# Shaping a minibinder for ribosomal protein uL18

The target was the bacterial large ribosomal subunit protein uL18.

Target sequence: MSKRLISKLHNKSQRKARIRSTVIGTTNRPRLSVFVSNLHITAQIIDDSTHKTLIYVTTVGQKSLKGTMTEKAEWVGTEIAKKAKSSKINKVVLDRGGKLYHGRVAKLADAARKEGLEF

Starting binder: SDQELLEKLVAAMTEYMQEDPNLSFNEVKEMAVKELGLSPAEAKKFEEYLREFYDPPEEQQNQ

Folding the sequences together gives this model.
Amino acid sequence: MSKRLISKLHNKSQRKARIRSTVIGTTNRPRLSVFVSNLHITAQIIDDSTHKTLIYVTTVGQKSLKGTMTEKAEWVGTEIAKKAKSSKINKVVLDRGGKLYHGRVAKLADAARKEGLEF
Amino acid sequence: SDQELLEKLVAAMTEYMQEDPNLSFNEVKEMAVKELGLSPAEAKKFEEYLREFYDPPEEQQNQ
């Protein structure tokens, strides 16, 4: 379907329903997917060629984890990078889920880069 | 373990929510529970954590 026809036939609600990342990861450079909710942050490293999530980190269920959302973002970034290093994953592509770059995503990214994850 | 299952449920819910932000909590939860092969009874112990994670869809963020 042409891009012009899609725009004419799909209203704003259809476009919102199709808001998703266009970032695609590979086995050699998997996708670092970040999701931020009001109380929680989740990061995954996903191999899109096999449709397999290689690494998970989330603040959900982490009762010992305290602090602001910014501090939680830093924790998630550090932890996902540590797990990536242990799995021999050095390079990823960052996927913000089609959302605007927020300070929390930036803090997660900075922490992950400090821990050696390249993207 | 229960924490590992919770993480997988959250990961699955995240992917569905990013693909279709209009899905309700129950829709996203049921999709994730089915993907992991959990019964509704097995999934019930995670429900409060999953609700805490879930935000209302952002469909009406800007009118």

Every structure and outcome here is a computer prediction, not a laboratory measurement.

## Helices 1 and 3 against the target's strands

With Glu15→Arg/Phe53→His, the binder was predicted to grip better, and this mutant became the template for further replacements. In helix 1, Glu15 had formed a salt bridge with target Arg31 and a hydrogen bond with Gln44; arginine instead lay against target Ile46 and bonded to Thr53. In helix 3, His53 kept the old ring's packing on target Phe35 and Val60 but lost its contacts with His40 and Ser37. The binder also shifted, and neither replacement could be credited alone.

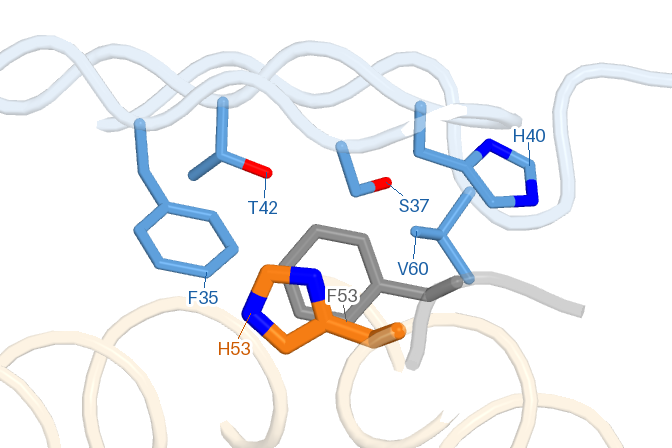
Phe53→His near target Phe35, His40 and Val60, with the old side chain gray, the new one orange and target residues blue. Only one of the repeated predictions is pictured each time, with dashes for its possible hydrogen bonds; a bond that most other predictions lack is treated as absent in the text.

Leu6→Val/Glu7→Asp came back with far lower predicted affinity and was discarded. Leu6 had rested on target Val60, while Glu7 lay across target Tyr56 and Thr58 and hydrogen-bonded to Gln62. The shorter side chains may have fallen out of reach, but the mutant could not be placed reliably.

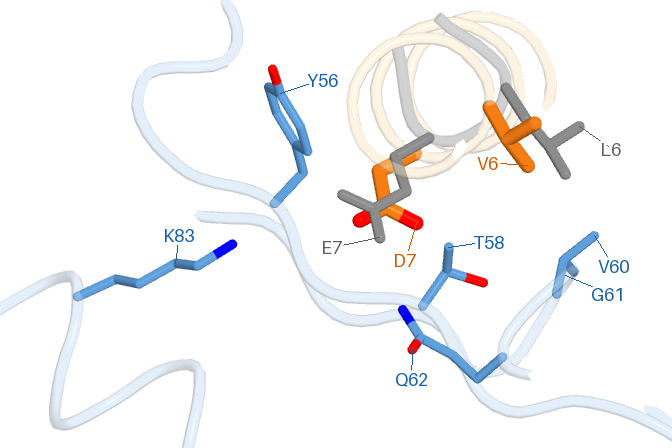
Leu6→Val/Glu7→Asp overlaid on the template's pose, near target Tyr56, Thr58, Val60 and Gln62.

What Gln3→His did to modelled binding was weaken it, so the template stood. Near the start of helix 1, Gln3 had hydrogen-bonded to the backbone of target Val60 and touched Gly61. A ring may not reproduce that flexible amide's geometry, though the mutant's placement was too uncertain to tell.

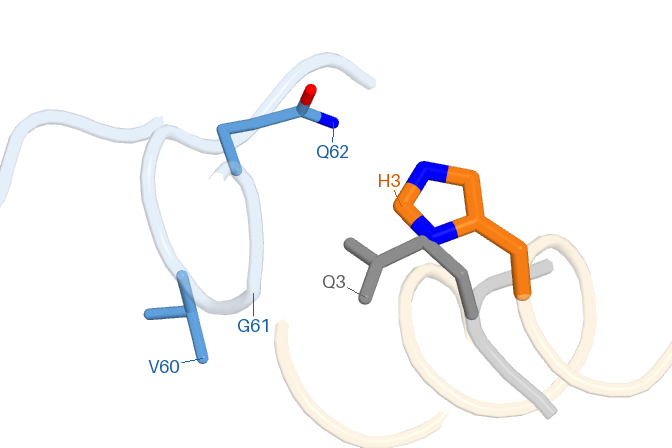
Gln3→His beside target Val60, Gly61 and Gln62.

With Tyr54→Phe, the computed grip improved, giving a new template. The helix 3 tyrosine had no steady partner, whereas phenylalanine packed against target Phe35. Removing the hydroxyl probably let the ring settle into this nonpolar spot. Binder His53 also gained packing on target His40 and Ile41, and binder Gln18 bonded to target Arg31.

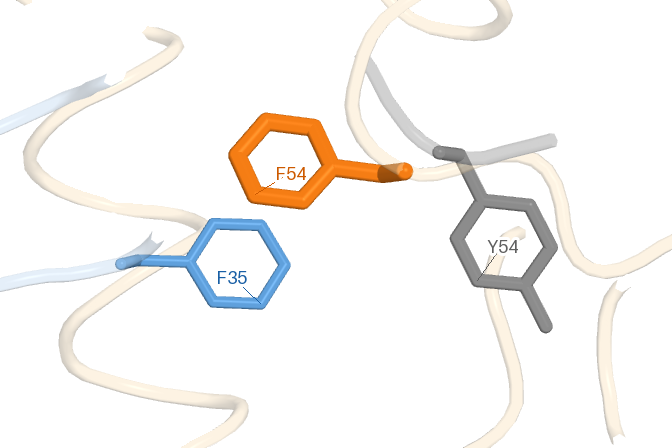
Tyr54→Phe beside target Phe35.

## The ends of helix 1 and the adjoining loop

For Pro21→Gly, predicted affinity was down, and proline stayed. Neither residue held a steady target contact from this loop, yet the binder shifted, separating its Val10 from target Thr42 and its Gln18 from target Arg31. Proline's rigidity may have helped position the neighboring helix.

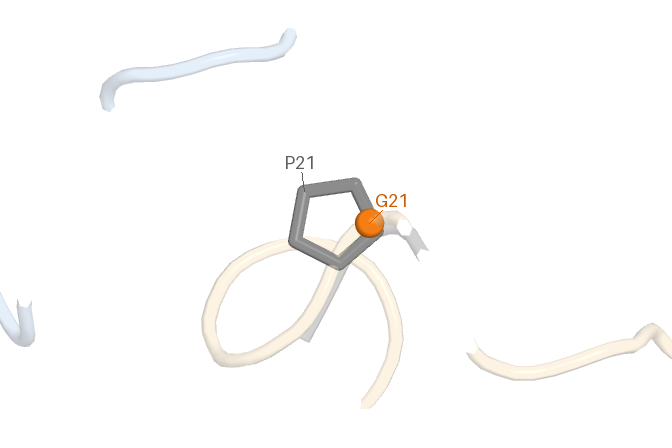
Pro21→Gly, with the old binder overlaid on the new pose and no target residue close enough to draw.

After Glu19→Arg, modelled binding stayed about where it was, and so did the template. Glu19 had only grazed target His51, and arginine found no lasting partner, so the charge reversal apparently had little to act on.

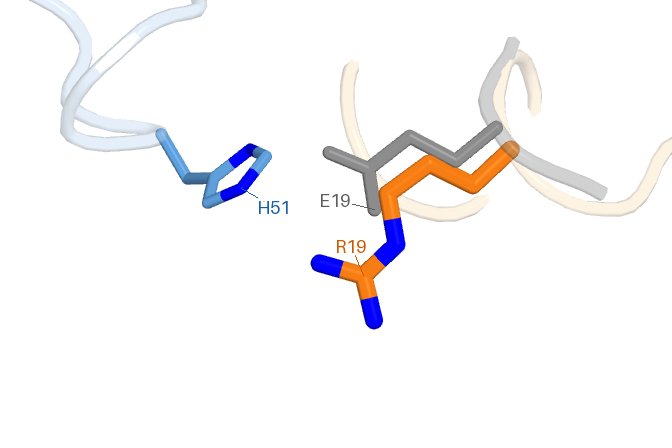
Glu19→Arg near target His51.

With Gln3→Thr, the binder was expected to hold far less well, and the mutant was dropped. Threonine lost both the bond to target Val60's backbone and the packing on Gly61. It is polar like glutamine, but was probably too short to span the gap.

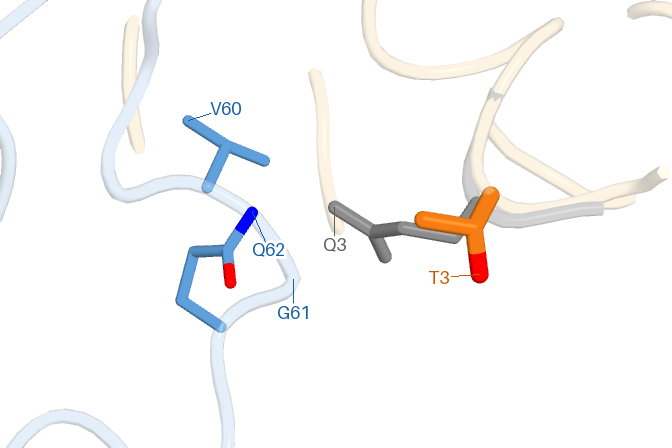
Gln3→Thr beside target Val60, Gly61 and Gln62.

## Along the helical face

Predicted affinity for Arg15→Gln was sharply down, so arginine remained. Glutamine preserved the hydrogen bond to target Thr53, although binder Gln18 lost its bond to target Arg31. Arginine's length or charge may have mattered, but the contacts did not fully explain so large a drop.

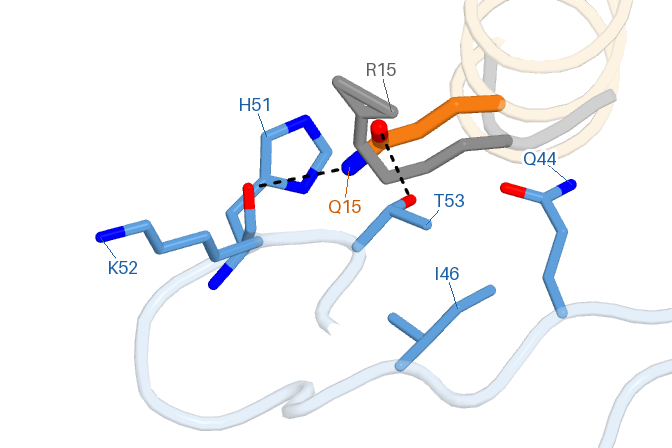
Arg15→Gln near target Gln44, Ile46 and Thr53.

What followed Met17→Trp was a steep fall in computed binding, and the template was kept. Both side chains packed against target Phe35, but the bulky indole seemed to lever helix 1 out of position. Binder Ala11 and Gln18 gained contacts, while at the far end Gln3 and Leu6 came away from the target's Val60–Gly61 patch.

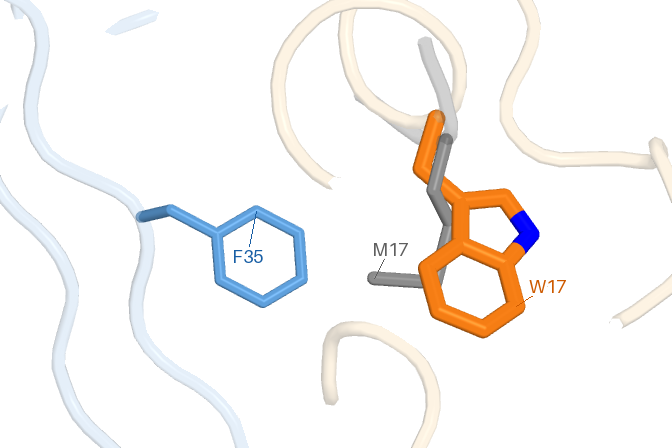
Met17→Trp beside target Phe35, with the old binder overlaid on the new pose.

With Tyr49→Gly/Glu58→Tyr, the predicted grip was worse, and neither replacement was retained. Tyr49 had leaned on target Gly61, whereas glycine merely brushed Val60. Binder position 58 had no steady contact either way. Losing the ring and loosening helix 3 was a plausible cause, though the two replacements were not separated.

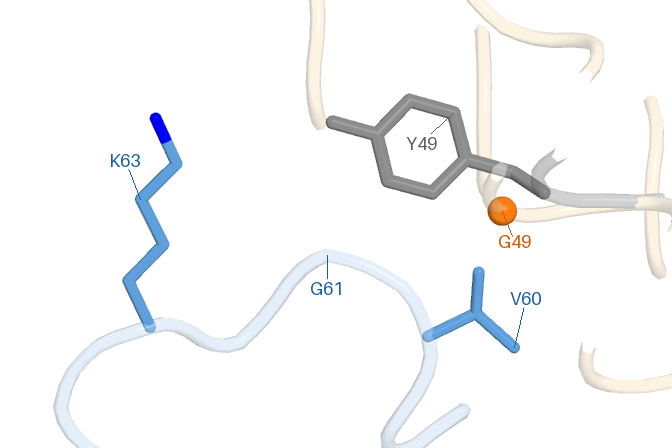
Tyr49→Gly near target Val60, Gly61 and Lys63.

Thr14→Ala registered higher predicted affinity and became the template. Alanine packed on target Phe35 as threonine had, while binder Gln18 traded its bond with target Arg31 for one to the backbone of Val34. A small, helix-favoring residue probably sat more comfortably against the target's strands.

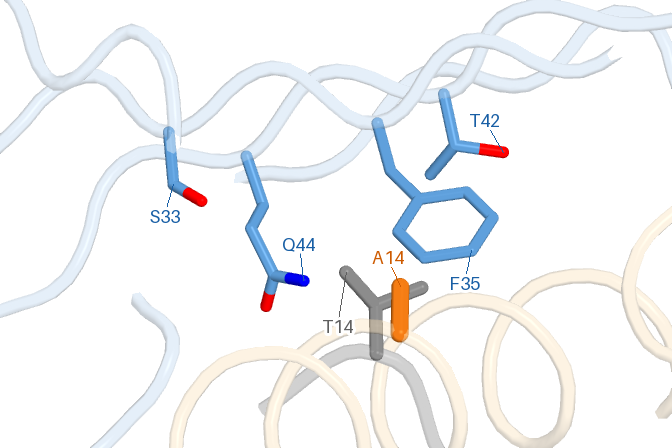
Thr14→Ala facing target Ser33, Phe35, Thr42 and Gln44.

## Beside the target's Val60 loop

The effect of Gln3→Tyr was a large loss of modelled binding, so glutamine stayed. No trustworthy pose emerged to show what became of the contacts with target Val60 and Gly61. Together with histidine and threonine, this suggested that the site suited glutamine's combination of reach and a slim amide tip.

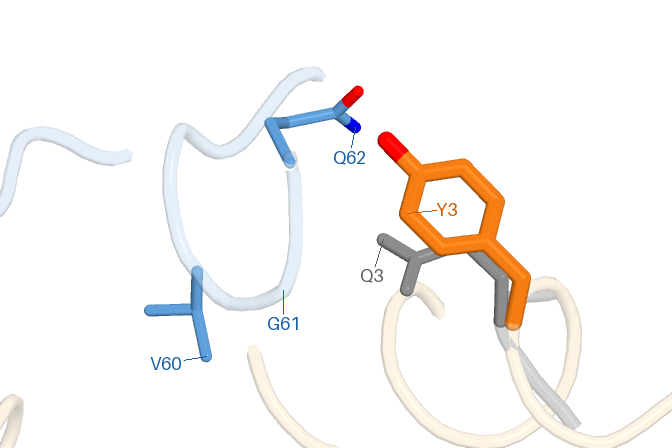
Gln3→Tyr overlaid on the template's pose, beside target Val60, Gly61 and Gln62.

With Glu7→Asp alone, the expected grip was far worse, and the mutant was set aside. The binder adopted a different pose, with Asp7 meeting target Ser37 and His40 instead of Tyr56, Thr58 and Gln62. The charge was unchanged, which pointed to glutamate's extra length or its greater preference for helices.

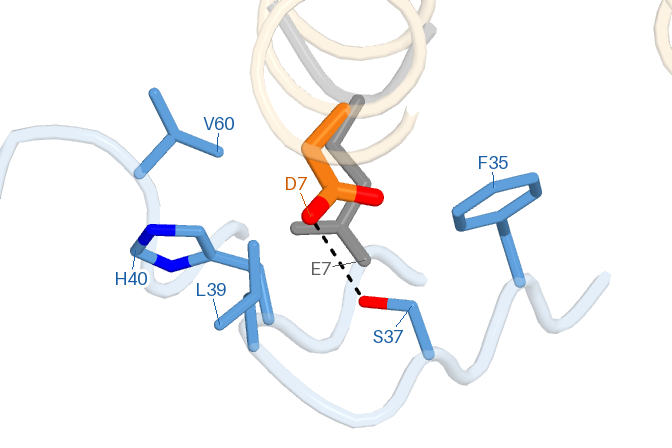
Glu7→Asp near target Ser37 and His40, with the old binder overlaid on the new pose.

## Where helix 1 approaches its loop

Gln18→Asn/Glu19→Arg came back with predicted affinity up and became the template. Gln18 had bonded to target Ser33 and the Val34 backbone; Asn18 instead bonded to target Arg31 and Asp95, and backbone to backbone with Ser21. Glu19 had only skimmed target Arg20, but Arg19 formed a salt bridge with target Asp48 and hydrogen bonds to Ser21 and the Val23 backbone, despite the like charge of Arg31 nearby.

Because the same arginine had earlier made little difference, its usefulness probably depended on binder Asn18, Ala14 or both.

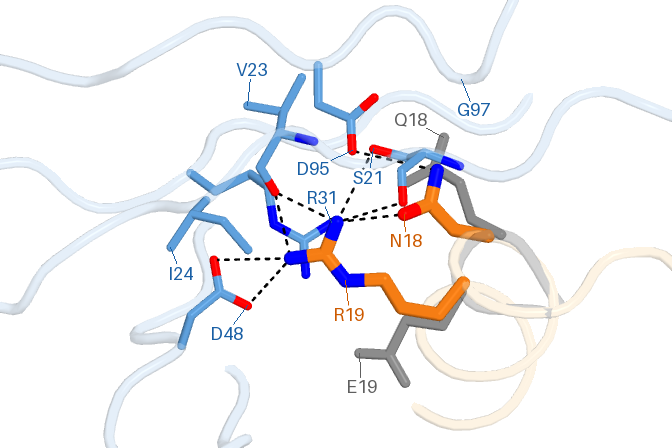
Gln18→Asn/Glu19→Arg among target Ser21, Val23, Arg31, Asp48 and Asp95, with the old binder overlaid on the new pose.

What Pro21→Gly did on this template was cut computed binding severely, so it was not adopted. Proline now nestled against target Arg18 and Arg20, and glycine touched neither steadily. Binder Asn18 also lost its bonds to target Arg31 and Asp95, suggesting that proline both supplied packing and braced the polar network.

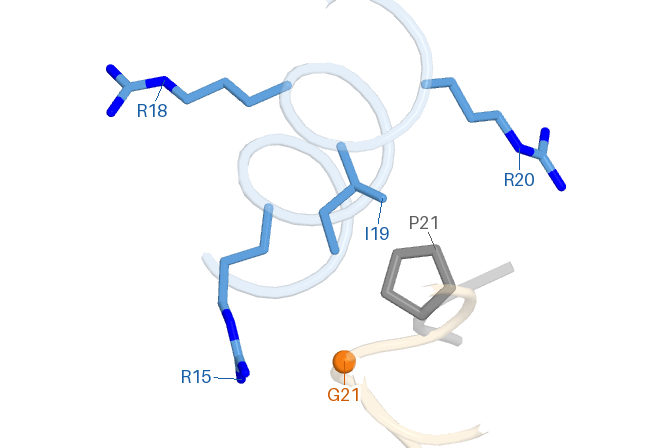
Pro21→Gly near target Arg15, Arg18, Ile19 and Arg20.

With the reversal Ala14→Thr, the binder was predicted to grip far worse, and alanine stayed. Threonine still touched target Phe35, but the pose shifted and binder Arg19 lost its links to target Asp48 and Val23. Extra bulk here appeared to disturb contacts farther along the helix.

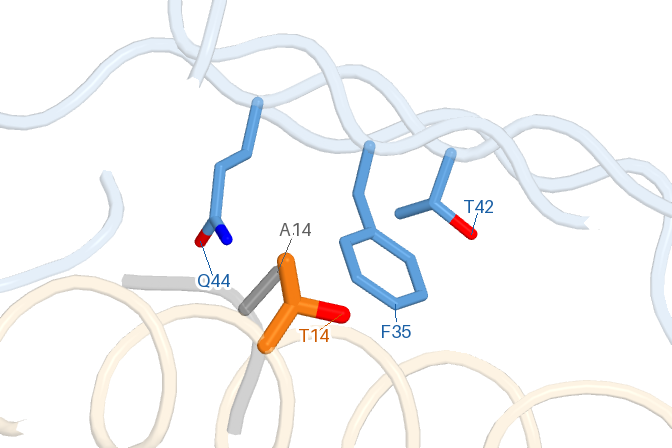
Ala14→Thr facing target Phe35, Thr42 and Gln44.

For Val10→Ala/Asn18→Gln, modelled affinity was down steeply, leaving the template unchanged. Val10 had touched target Thr42, Thr58 and Val60, while alanine reached only Val60. Gln18 kept a bond to target Asp95 but exchanged Ser21 and Arg31 for Ser33, Val34 and Gly97. Either the thinner packing or the rearranged bonds could have been responsible.

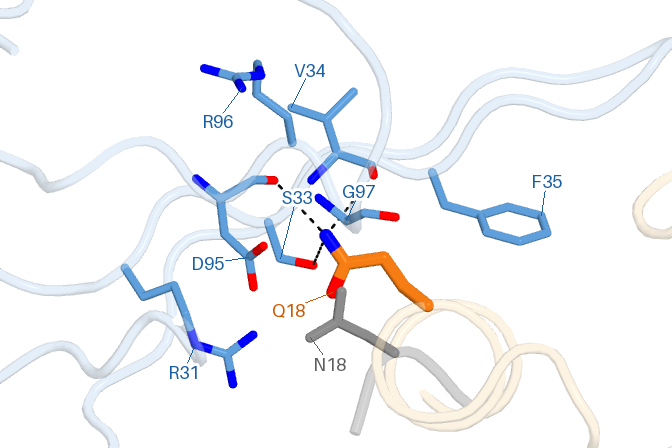
Asn18→Gln among target Arg31, Ser33, Val34, Asp95 and Gly97.

After Asn18→Thr, predicted binding fell a long way, and asparagine was kept. Threonine bonded to target Ser33 and lay against Phe35 and Gly97, giving up Ser21, Arg31 and Asp95. The binder shifted, and its Val10, Tyr49 and Glu52 all lost contacts. A branched side chain with a hydroxyl apparently could not stand in for the amide.

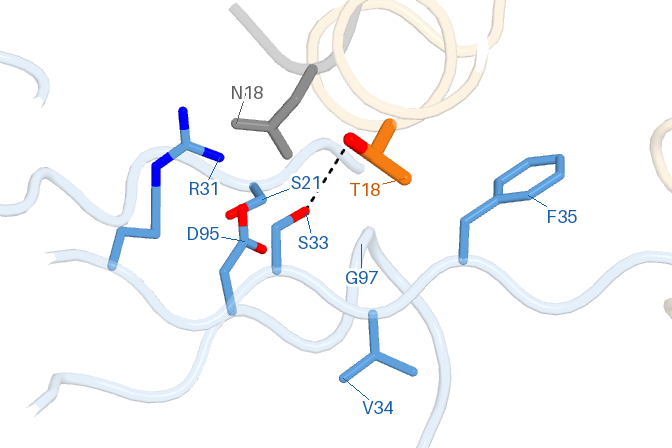
Asn18→Thr among target Ser21, Arg31, Ser33, Phe35 and Asp95.

## The whole interface

The best design carried Thr14→Ala/Glu15→Arg/Gln18→Asn/Glu19→Arg/Phe53→His/Tyr54→Phe. It was predicted to bind far better than the starting binder, with a confidently modelled interface.

Final binder: SDQELLEKLVAAMARYMNRDPNLSFNEVKEMAVKELGLSPAEAKKFEEYLREHFDPPEEQQNQ

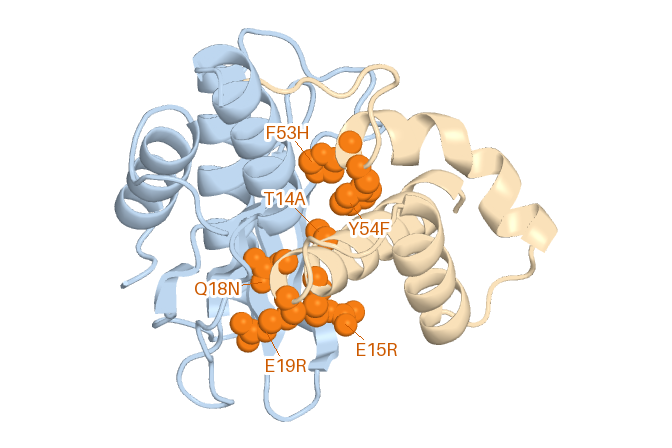
The final complex, with the target pale blue, the binder pale orange and side chains that differ from the start as orange spheres.

The predictions favored a binder whose helix 1 was secured at both ends. Near the target's Val60 loop, that meant long polar side chains at binder Gln3 and Glu7, alongside nonpolar Leu6 and Val10. At the other end, it meant binder Asn18 bridging target Arg31 and Asp95, binder Arg19 reaching target Asp48, and a rigid Pro21 in the binder's loop.

Between those anchors, the models preferred target Phe35 surrounded by the binder's small Ala14, flexible Met17 and the rings of His53 and Phe54, with binder Arg15 extending to target Ile46 and Thr53. They disfavored shorter side chains at binder positions 3, 7 and 15, rings at 3, added bulk at 14 or 17, threonine at 18, and glycine at 21 and possibly 49.